Side-chain replacements in a nanobody against the toxin RelE

The target, the addiction module toxin RelE from the Patescibacteria group: MKKVVILDPQADKEFCKLEDDVQDEFLSLIKMLTENGKLEYPDGKKIDKQLFEARVKIKNIYRGFYAYIRNNQIVILHLFQKKTQKTPLRNLKLAHKRLKIYE

The starting nanobody: QVQLVESGGGLVQPGGSLRLSCAASGFIFSDTLMTWVRQAPGKGPEWIAVISNKDRTARTDSTKGRFTISRDNAKNTLYLQMTSLKPEDTALYYCAKGMDLDDDPPYRGPGTQVTVSS

Modelled complex:
Amino acid sequence: MKKVVILDPQADKEFCKLEDDVQDEFLSLIKMLTENGKLEYPDGKKIDKQLFEARVKIKNIYRGFYAYIRNNQIVILHLFQKKTQKTPLRNLKLAHKRLKIYE
Amino acid sequence: QVQLVESGGGLVQPGGSLRLSCAASGFIFSDTLMTWVRQAPGKGPEWIAVISNKDRTARTDSTKGRFTISRDNAKNTLYLQMTSLKPEDTALYYCAKGMDLDDDPPYRGPGTQVTVSS
């Protein structure tokens, strides 16, 4: 089922700092979200009650937190490079903070 | 203040082509992701294509590859090249800063009408 995908303004800034090939991969995932309304593992993963994770690996590991919001929309909240095996709690907190705008 | 002004729409026959333009001001265009969206009467907005600050693109499968997004950062202008137009492409086409399709924020233009009819 198709969904409308939006980028939080701060996530837009984070996206724009990514290298070309990383941008290509995230745009491919955004297209899948738009057309299918979801990402299947390994491209996507549910993180908690509200958040999902888009997963990109090109040389380095990148993640994008997204959530389903009202009006049949998906908001991409936070894009970051995963530099350790565990996602630091600050990234999760930041995504949840940004999500509050859409509730 | 962000301003987006679309042009290039009009009445065309099925199979025809149009090139839409979106003139942008009030922000650093070259640092910004840009989107084309269309809305047909009585329907919700439909995302058509997106182009990043680095000219990376994605587009909806619903137009079956007939529409191509591009940008000219020197002219602060976004483009949509439409080919093989069909009656179902009839809609208001507008550009948006980022991927924010909210009707309320001033991050989109007023749109340009494309009508495909015999």
């Amino acid at each position: 089922m198709k969904k409308v995908v939006i980028l939080d303004p701060q996530a837009d800034k984070e996206f724009c700092k990514l290298e070309d090939d990383v941008q290509d991969e995230f745009l491919s995932l955004i297209k899948m979200l738009t057309e299918n309304g979801k990402l299947e593992y390994p491209d996507g993963k549910k993180i908690d009650k509200q958040l999902f994770e888009a997963r990109v690996k090109i040389k380095n590991i990148y993640r994008g937190f997204y959530a389903y919001i009202r009006n049949n929309q998906i908001v991409i909240l936070h894009l970051f490079q995963k530099k350790t095996q565990k996602t630091p709690l600050r990234n999760l907190k930041l995504a949840h903070k940004r999500l509050k705008i859409y509730e | 203040q962000v301003q987006l002004v679309e042009s290039g729409g009009g009445l065309v026959q099925p199979g025809g082509s149009l090139r839409l333009s979106c003139a942008a001001s009030g922000f650093i265009f070259s640092d910004t992701l840009m989107t084309w969206v269309r809305q047909a009467p009585g329907k919700g907005p439909e995302w058509i294509a997106v182009i990043s600050n680095k000219d990376r693109t994605a587009r909806t499968d619903s137009t079956k590859g007939r529409f191509t997004i591009s940008r000219d950062n020197a002219k602060n202008t976004l483009y949509l090249q439409m080919t093989s137009l069909k009656p179902e492409d009839t809609a208001l086409y507008y550009c948006a800063k980022g991927m924010d399709l909210d009707d309320d924020p001033p991050y989109r233009g007023p749109g340009t009408q494309v009508t495909v009819s015999s």

Residues are numbered sequentially along each chain, with no antibody numbering scheme. All structures and binding outcomes here were computed, and none was measured.

The site on RelE combined a hydrophobic strand, Val4 to Leu7, with a helical surface bearing Phe15, Leu27 and Ile30 and a polar patch of Asp20, Gln23 and Asp24. The starting nanobody laid Met99 and Leu101 of CDR3 along the strand, set Leu33 of CDR1 against the target's Phe15, and covered the polar patch with CDR2. Its framework residues Glu46, Trp47 and Asp61 reached the target's Lys2, Lys31, Thr34 and Glu35. Each trial altered the running best, initially this nanobody, and was compared with it.

Trial 1. Arg56Asn in CDR2 and Gly98Tyr in CDR3 together came out far behind in the prediction. Arg56 had formed a salt bridge with the target's Asp24. Asparagine offered hydrogen bonds to the target's Gln23 and Asp20 backbone instead, and the nanobody's Lys54 also lost its bridge to Asp20. Tyr98 reached the target's Leu7, while neighbouring Met99 left the target's Val5. Lost charge pairing was a plausible cause, though the replacements were not separated.

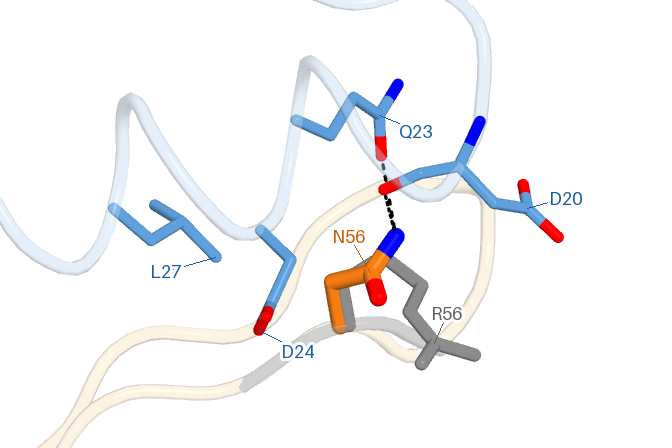
Arg56Asn beside the target's Asp20, Gln23 and Asp24, with the old side chain in gray, the new one in orange and target residues in blue. Throughout, dashed lines are the polar contacts of just the one model drawn; some don't hold up in repeat predictions, and the text doesn't count them.

Trial 2. Leu33Phe, in CDR1, was expected to reduce affinity sharply. The ring kept leucine's contact with the target's Phe15 and extended to Leu27, and the nanobody's Arg56 gained a salt bridge to the target's Asp20. These added contacts did not explain the loss; perhaps a rigid ring fitted the space less comfortably than leucine.

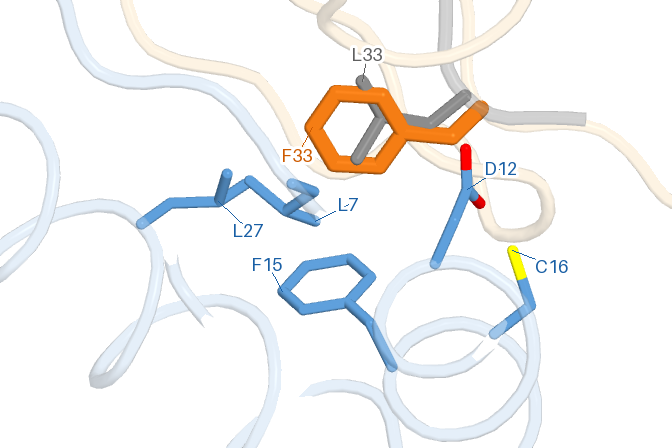
Leu33Phe among the target's Leu7, Asp12, Phe15 and Leu27.

Trial 3. For the CDR3 pair Met99Phe and Leu101Pro, the predicted effect was strongly negative. Phe99 retained methionine's hydrophobic partners and added a backbone-to-backbone hydrogen bond with the target's Leu7. Pro101 touched the target's Ile6 as well as Val4. Nothing in these contacts accounted for the result, although both replacements give up flexibility, which the loop may have needed.

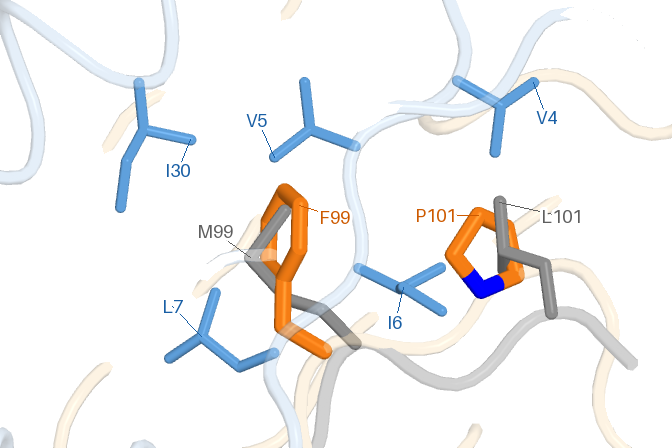
Met99Phe and Leu101Pro with the target's Val4 to Leu7 and Ile30.

Trial 4. Ile28Thr and Leu33Ala in CDR1, combined with Leu101Pro, were predicted to destabilize the complex severely. The variant could not be placed reliably on RelE, so its contacts were unknown. Ile28 had made no consistent contact, whereas the two leucines had rested on the target's Phe15 and Val4, making their replacements the likelier causes.

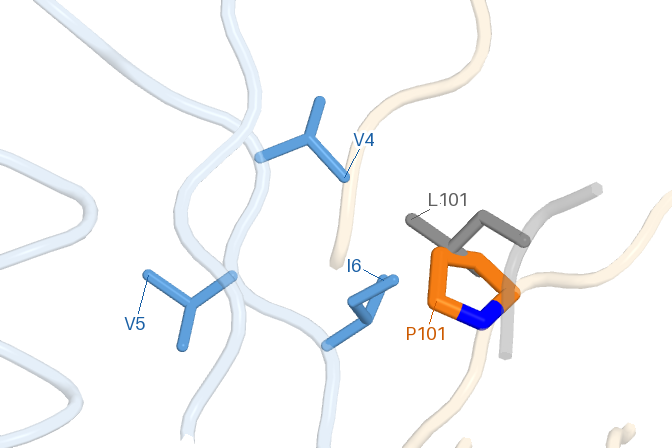
Leu101Pro beside the target's Val4, Val5 and Ile6.

Trial 5. Thr57Phe, in CDR2, came out ahead in the prediction and became the running best. Both side chains only grazed the target's Leu27, and the one gain lay elsewhere, between the nanobody's Leu33 and the target's Asp12. The contacts offered no direct explanation.

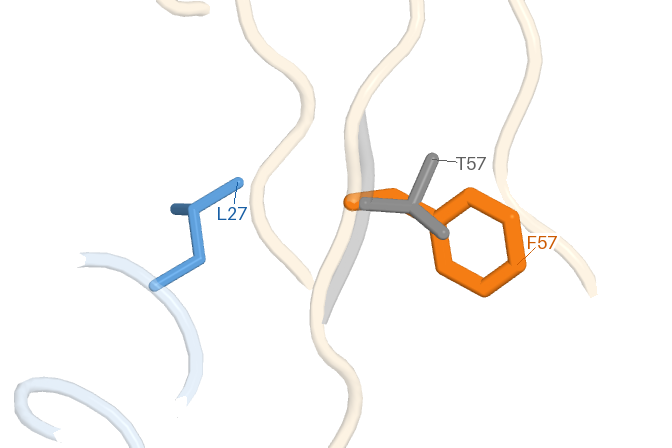
Thr57Phe near the target's Leu27.

Trial 6. The predicted effect of Ser52Thr, in CDR2, was negative. Threonine preserved serine's hydrogen bond to the target's Gln23 and added packing against Phe15, Gln23 and Leu27. Since the bond survived, the extra methyl group may have crowded a spot that suited a smaller residue.

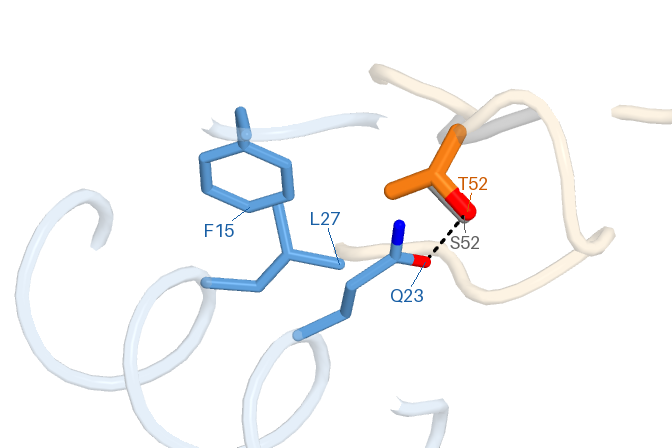
Ser52Thr with the target's Phe15, Gln23 and Leu27.

Trial 7. Pairing Ser52Thr with Ala58Ser, also in CDR2, was expected to reduce affinity. Thr52 made the same contacts as in the previous trial. Ala58 had rested on the target's Leu27, while the more polar serine only brushed Leu27 and Lys31, and apparently did not make up for the threonine.

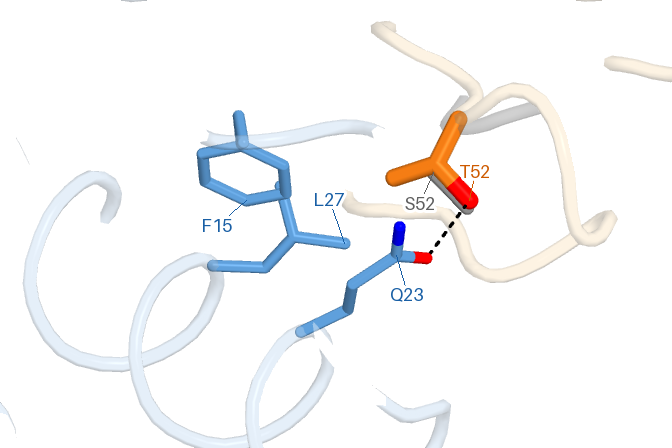
Ser52Thr in the paired variant, beside the target's Phe15, Gln23 and Leu27.

Trial 8. On its own, Met99Phe came out behind in the prediction. Like methionine, the ring lay against the target's Val5, Leu7 and Ile30, and a backbone hydrogen bond to Leu7 appeared. The contacts left the loss unexplained, but a larger hydrophobic side chain brought no predicted advantage here.

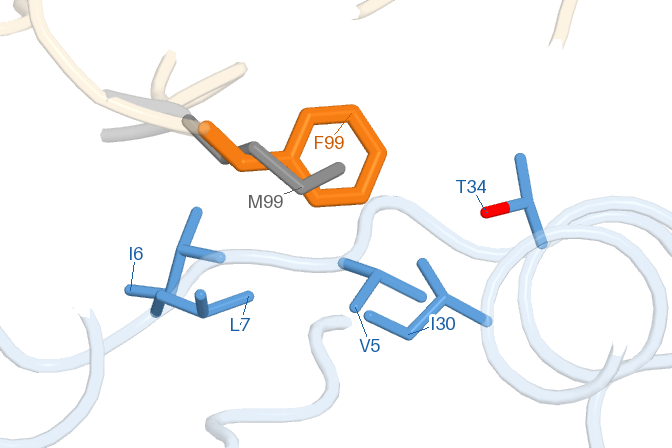
Met99Phe among the target's Val5, Ile6, Leu7 and Ile30.

Trial 9. Leu33Trp with Arg56Met had a large negative predicted effect, and no dependable binding geometry emerged. Leu33 had been nestled among the target's Leu7, Asp12 and Phe15, where tryptophan was probably too bulky. Methionine, being neutral, could not reproduce arginine's salt bridge to the target's Asp24. Either replacement could have been responsible.

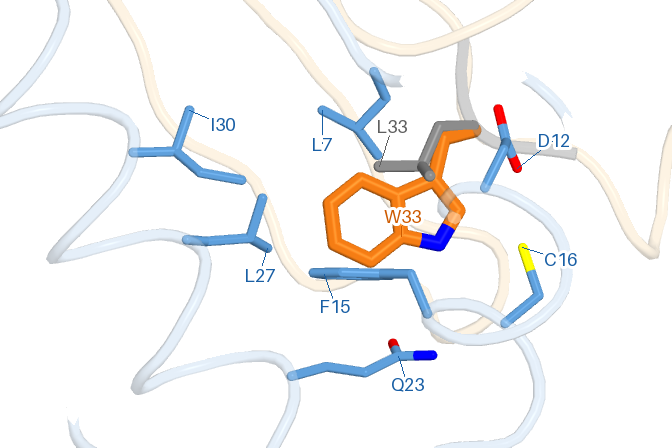
Leu33Trp laid onto the earlier design's pose, with the target's Leu7, Asp12, Phe15 and Leu27.

Trial 10. Ala58Val and Arg59Tyr, both in CDR2, were predicted to stabilize the complex, and they joined Phe57 in the running best. Valine extended alanine's contact with the target's Leu27 to Lys31. Tyr59 kept the backbone hydrogen bond to that lysine while removing a positive charge near it, which may have eased repulsion. The framework's Trp47 also gained a hydrogen bond to the target's Thr34. Neither replacement was tested alone.

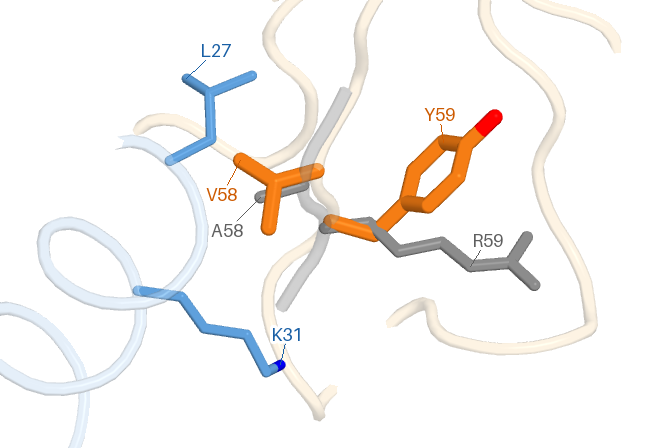
Ala58Val and Arg59Tyr beside the target's Leu27 and Lys31.

Trial 11. Ser52Lys plus Tyr59Phe fell far behind in the prediction, without a trustworthy placement on the target. Ser52 had fitted against the target's Phe15 while bonding to Gln23, an awkward setting for a long, charged side chain. Tyr59 had bonded through its backbone, which phenylalanine could also do, so lysine seemed the likelier cause.

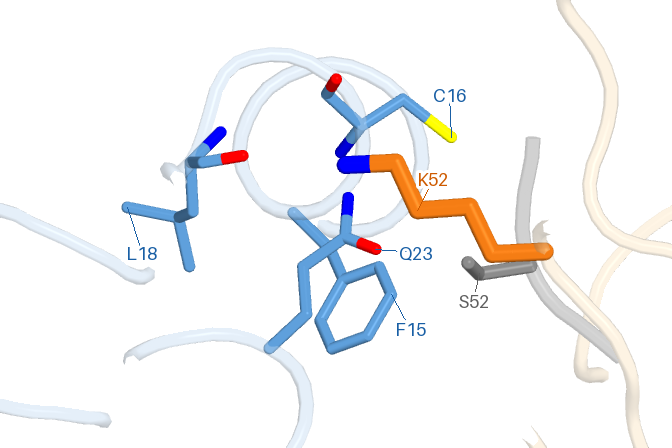
Ser52Lys laid onto the earlier design's pose, with the target's Phe15, Cys16, Leu18 and Gln23.

Trial 12. The reversal Phe57Thr left predicted affinity about the same, and the running best kept Phe57. Either residue merely skimmed the target's Leu27. The advantage of phenylalanine in trial 5 therefore seemed to depend on its neighbours at 58 and 59, which had since changed.

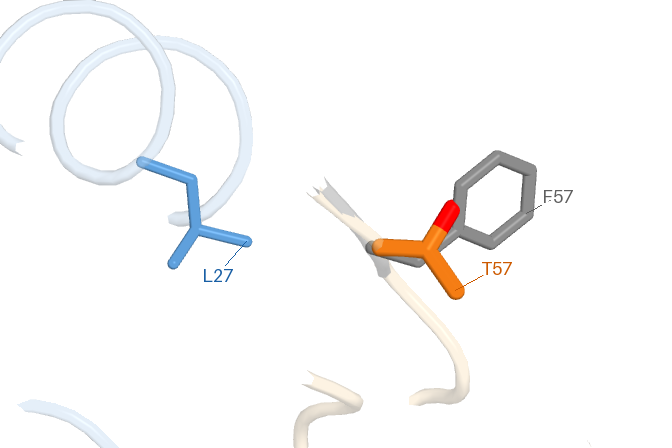
Phe57Thr near the target's Leu27.

Trial 13. Three CDR2 replacements, Asn53Ile, Arg56Thr and Val58Gln, were expected to reduce affinity greatly. The modelled arrangement was too uncertain to give new contacts. Isoleucine lacked the amide suited to Asn53's hydrogen bonds with the target's Gln23 and Cys16 backbone, threonine lacked the charge to pair with the target's Asp24, and glutamine was polar where valine had met the target's Leu27. Any of these could have contributed.

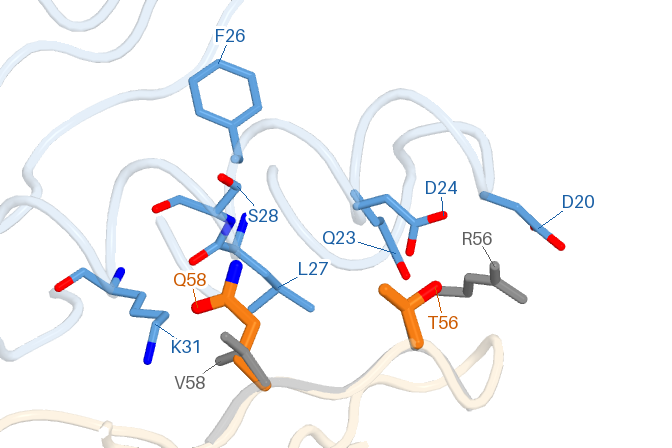
Arg56Thr and Val58Gln laid onto the earlier design's pose, with the target's Asp20, Asp24, Leu27 and Lys31.

Trial 14. Asn53Trp alone was predicted to destabilize the complex heavily, again leaving the nanobody's position unresolved. Asparagine had packed against the target's Cys16 and bonded to both its backbone and Gln23. A bulky indole presumably could neither fit there nor supply those bonds.

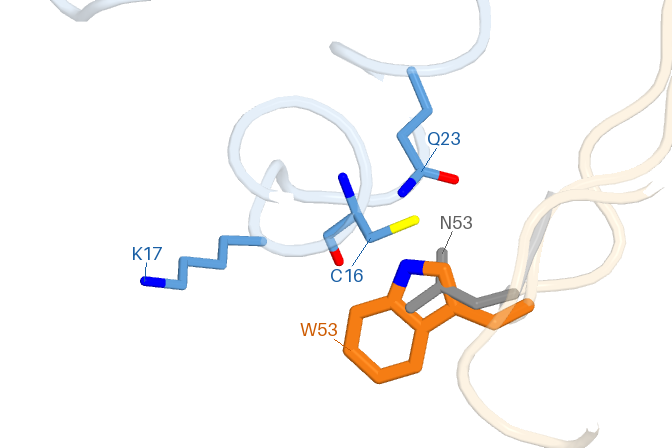
Asn53Trp laid onto the earlier design's pose, with the target's Cys16, Lys17 and Gln23.

Trial 15. Phe57Thr and Val58Ala, together with Asp102Arg in CDR3, were expected to enhance affinity, and all three passed into the running best. The restored Thr57 and Ala58 had only glancing contact with the target's Leu27. Asp102 had scarcely reached the target's Gln73, whereas the longer arginine lay against the target's Ile6 and Tyr102. That new packing was the most plausible source of the gain, though no variant isolated it.

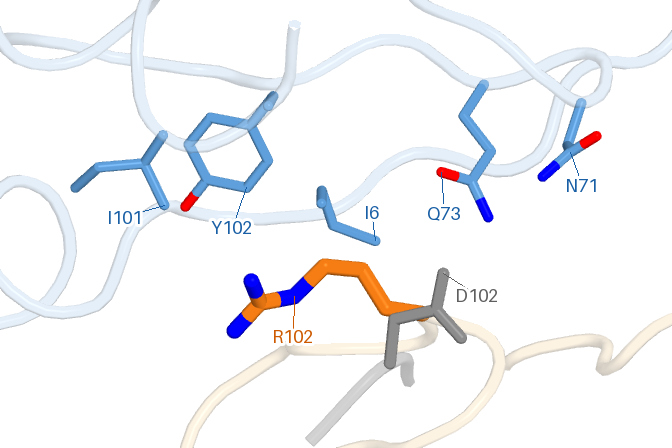
Asp102Arg with the target's Ile6, Gln73 and Tyr102.

Trial 16. With Leu33Glu, the predicted effect was strongly negative. Glutamate still touched the target's Phe15 but brought a negative charge up against Asp12, suggesting repulsion and a cost for shielding a carboxylate from water. The nanobody's Arg102 also lost its packing on the target's Ile6 and Tyr102.

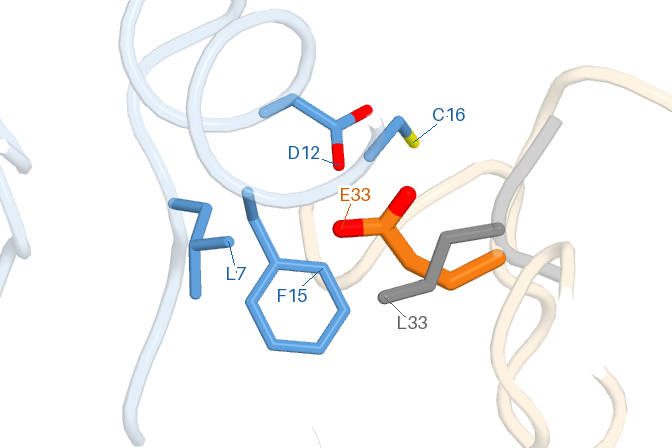
Leu33Glu among the target's Leu7, Asp12, Phe15 and Cys16.

Trial 17. Ser52Arg, Arg56Leu and Tyr59Asn came out far behind in the prediction. Arg52 took over the salt bridge to the target's Asp24 from position 56, but serine's hydrogen bond to the target's Gln23 disappeared. So did the backbone bond from position 59 to the target's Lys31, and the hold of the nanobody's Asn53 on the target's Cys16. Keeping the charge pair was apparently not enough when the surrounding bonds were disturbed.

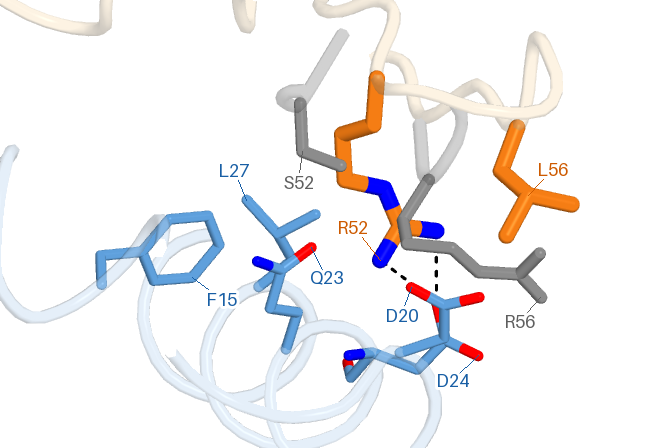
Ser52Arg and Arg56Leu with the target's Asp20, Gln23, Asp24 and Leu27.

Trial 18. Met99Phe, Asp100Asn and Leu101Pro, all in CDR3, came out about level in the prediction and were not carried forward. Phe99 added packing on the target's Val5, Ile6 and Leu7 and a backbone hydrogen bond to Asp12. Position 100 stayed peripheral, Pro101 gave up the target's Val4, and the nanobody's Arg102 exchanged the target's Tyr102 for Gln73. Gains and losses may have cancelled. The contrast with trial 3 suggested that the cost of Phe99 with Pro101 depended on the surrounding sequence.

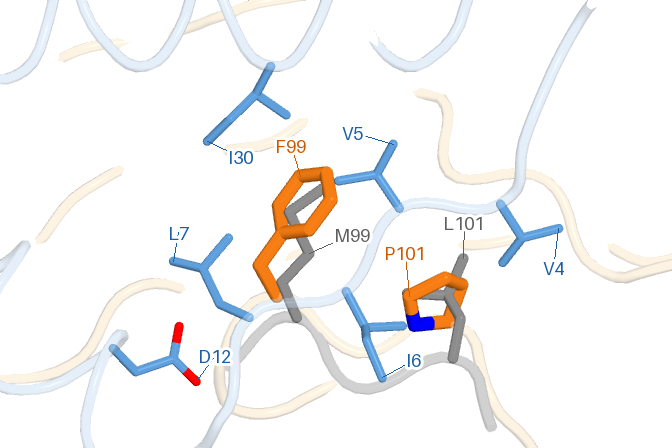
Met99Phe and Leu101Pro with the target's Val4 to Leu7, Asp12 and Ile30.

The best design overall was that of trial 15: QVQLVESGGGLVQPGGSLRLSCAASGFIFSDTLMTWVRQAPGKGPEWIAVISNKDRTAYTDSTKGRFTISRDNAKNTLYLQMTSLKPEDTALYYCAKGMDLRDDPPYRGPGTQVTVSS

It differed from the start only by Arg59Tyr and Asp102Arg, yet came out far ahead of it in the prediction, with a confidently modelled interface.

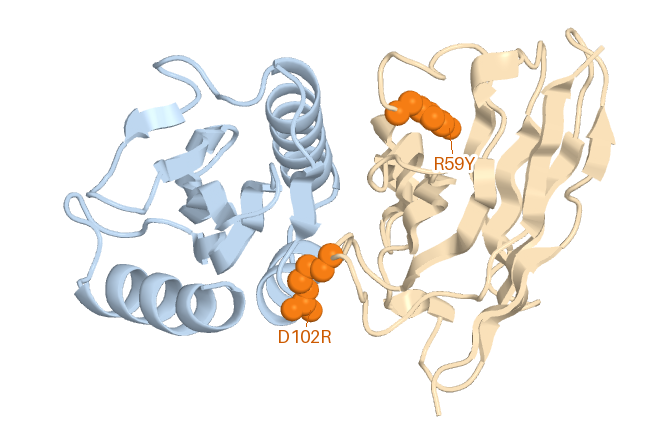
The whole final complex, with the target in pale blue, the nanobody in pale orange and the side chains that differ from the start as orange spheres.

Against RelE, the predictions favored a closely fitted polar CDR2: a small Ser52 bonding to the target's Gln23, Asn53 linking the target's Cys16 and Gln23, and a positive Arg56 facing the target's Asp24. On the hydrophobic surface they favored medium-sized nonpolar side chains, with Leu33 on the target's Phe15 and Met99 and Leu101 along the strand. The best design also kept the framework contacts of Glu46, Trp47 and Asp61, and carried an uncharged Tyr59 by the target's Lys31 and a long Arg102 reaching the target's Ile6 and Tyr102. Nanobody positions 57 and 58 allowed some variation.

The predictions argued against aromatic or acidic residues at nanobody position 33, anything larger than serine at 52 and bulk at 53. They also disfavored every variant lacking Arg56, although it was never replaced alone. Extra contacts often came with a poorer predicted outcome, so this site appeared to favor matched size and charge over simply touching more of the target.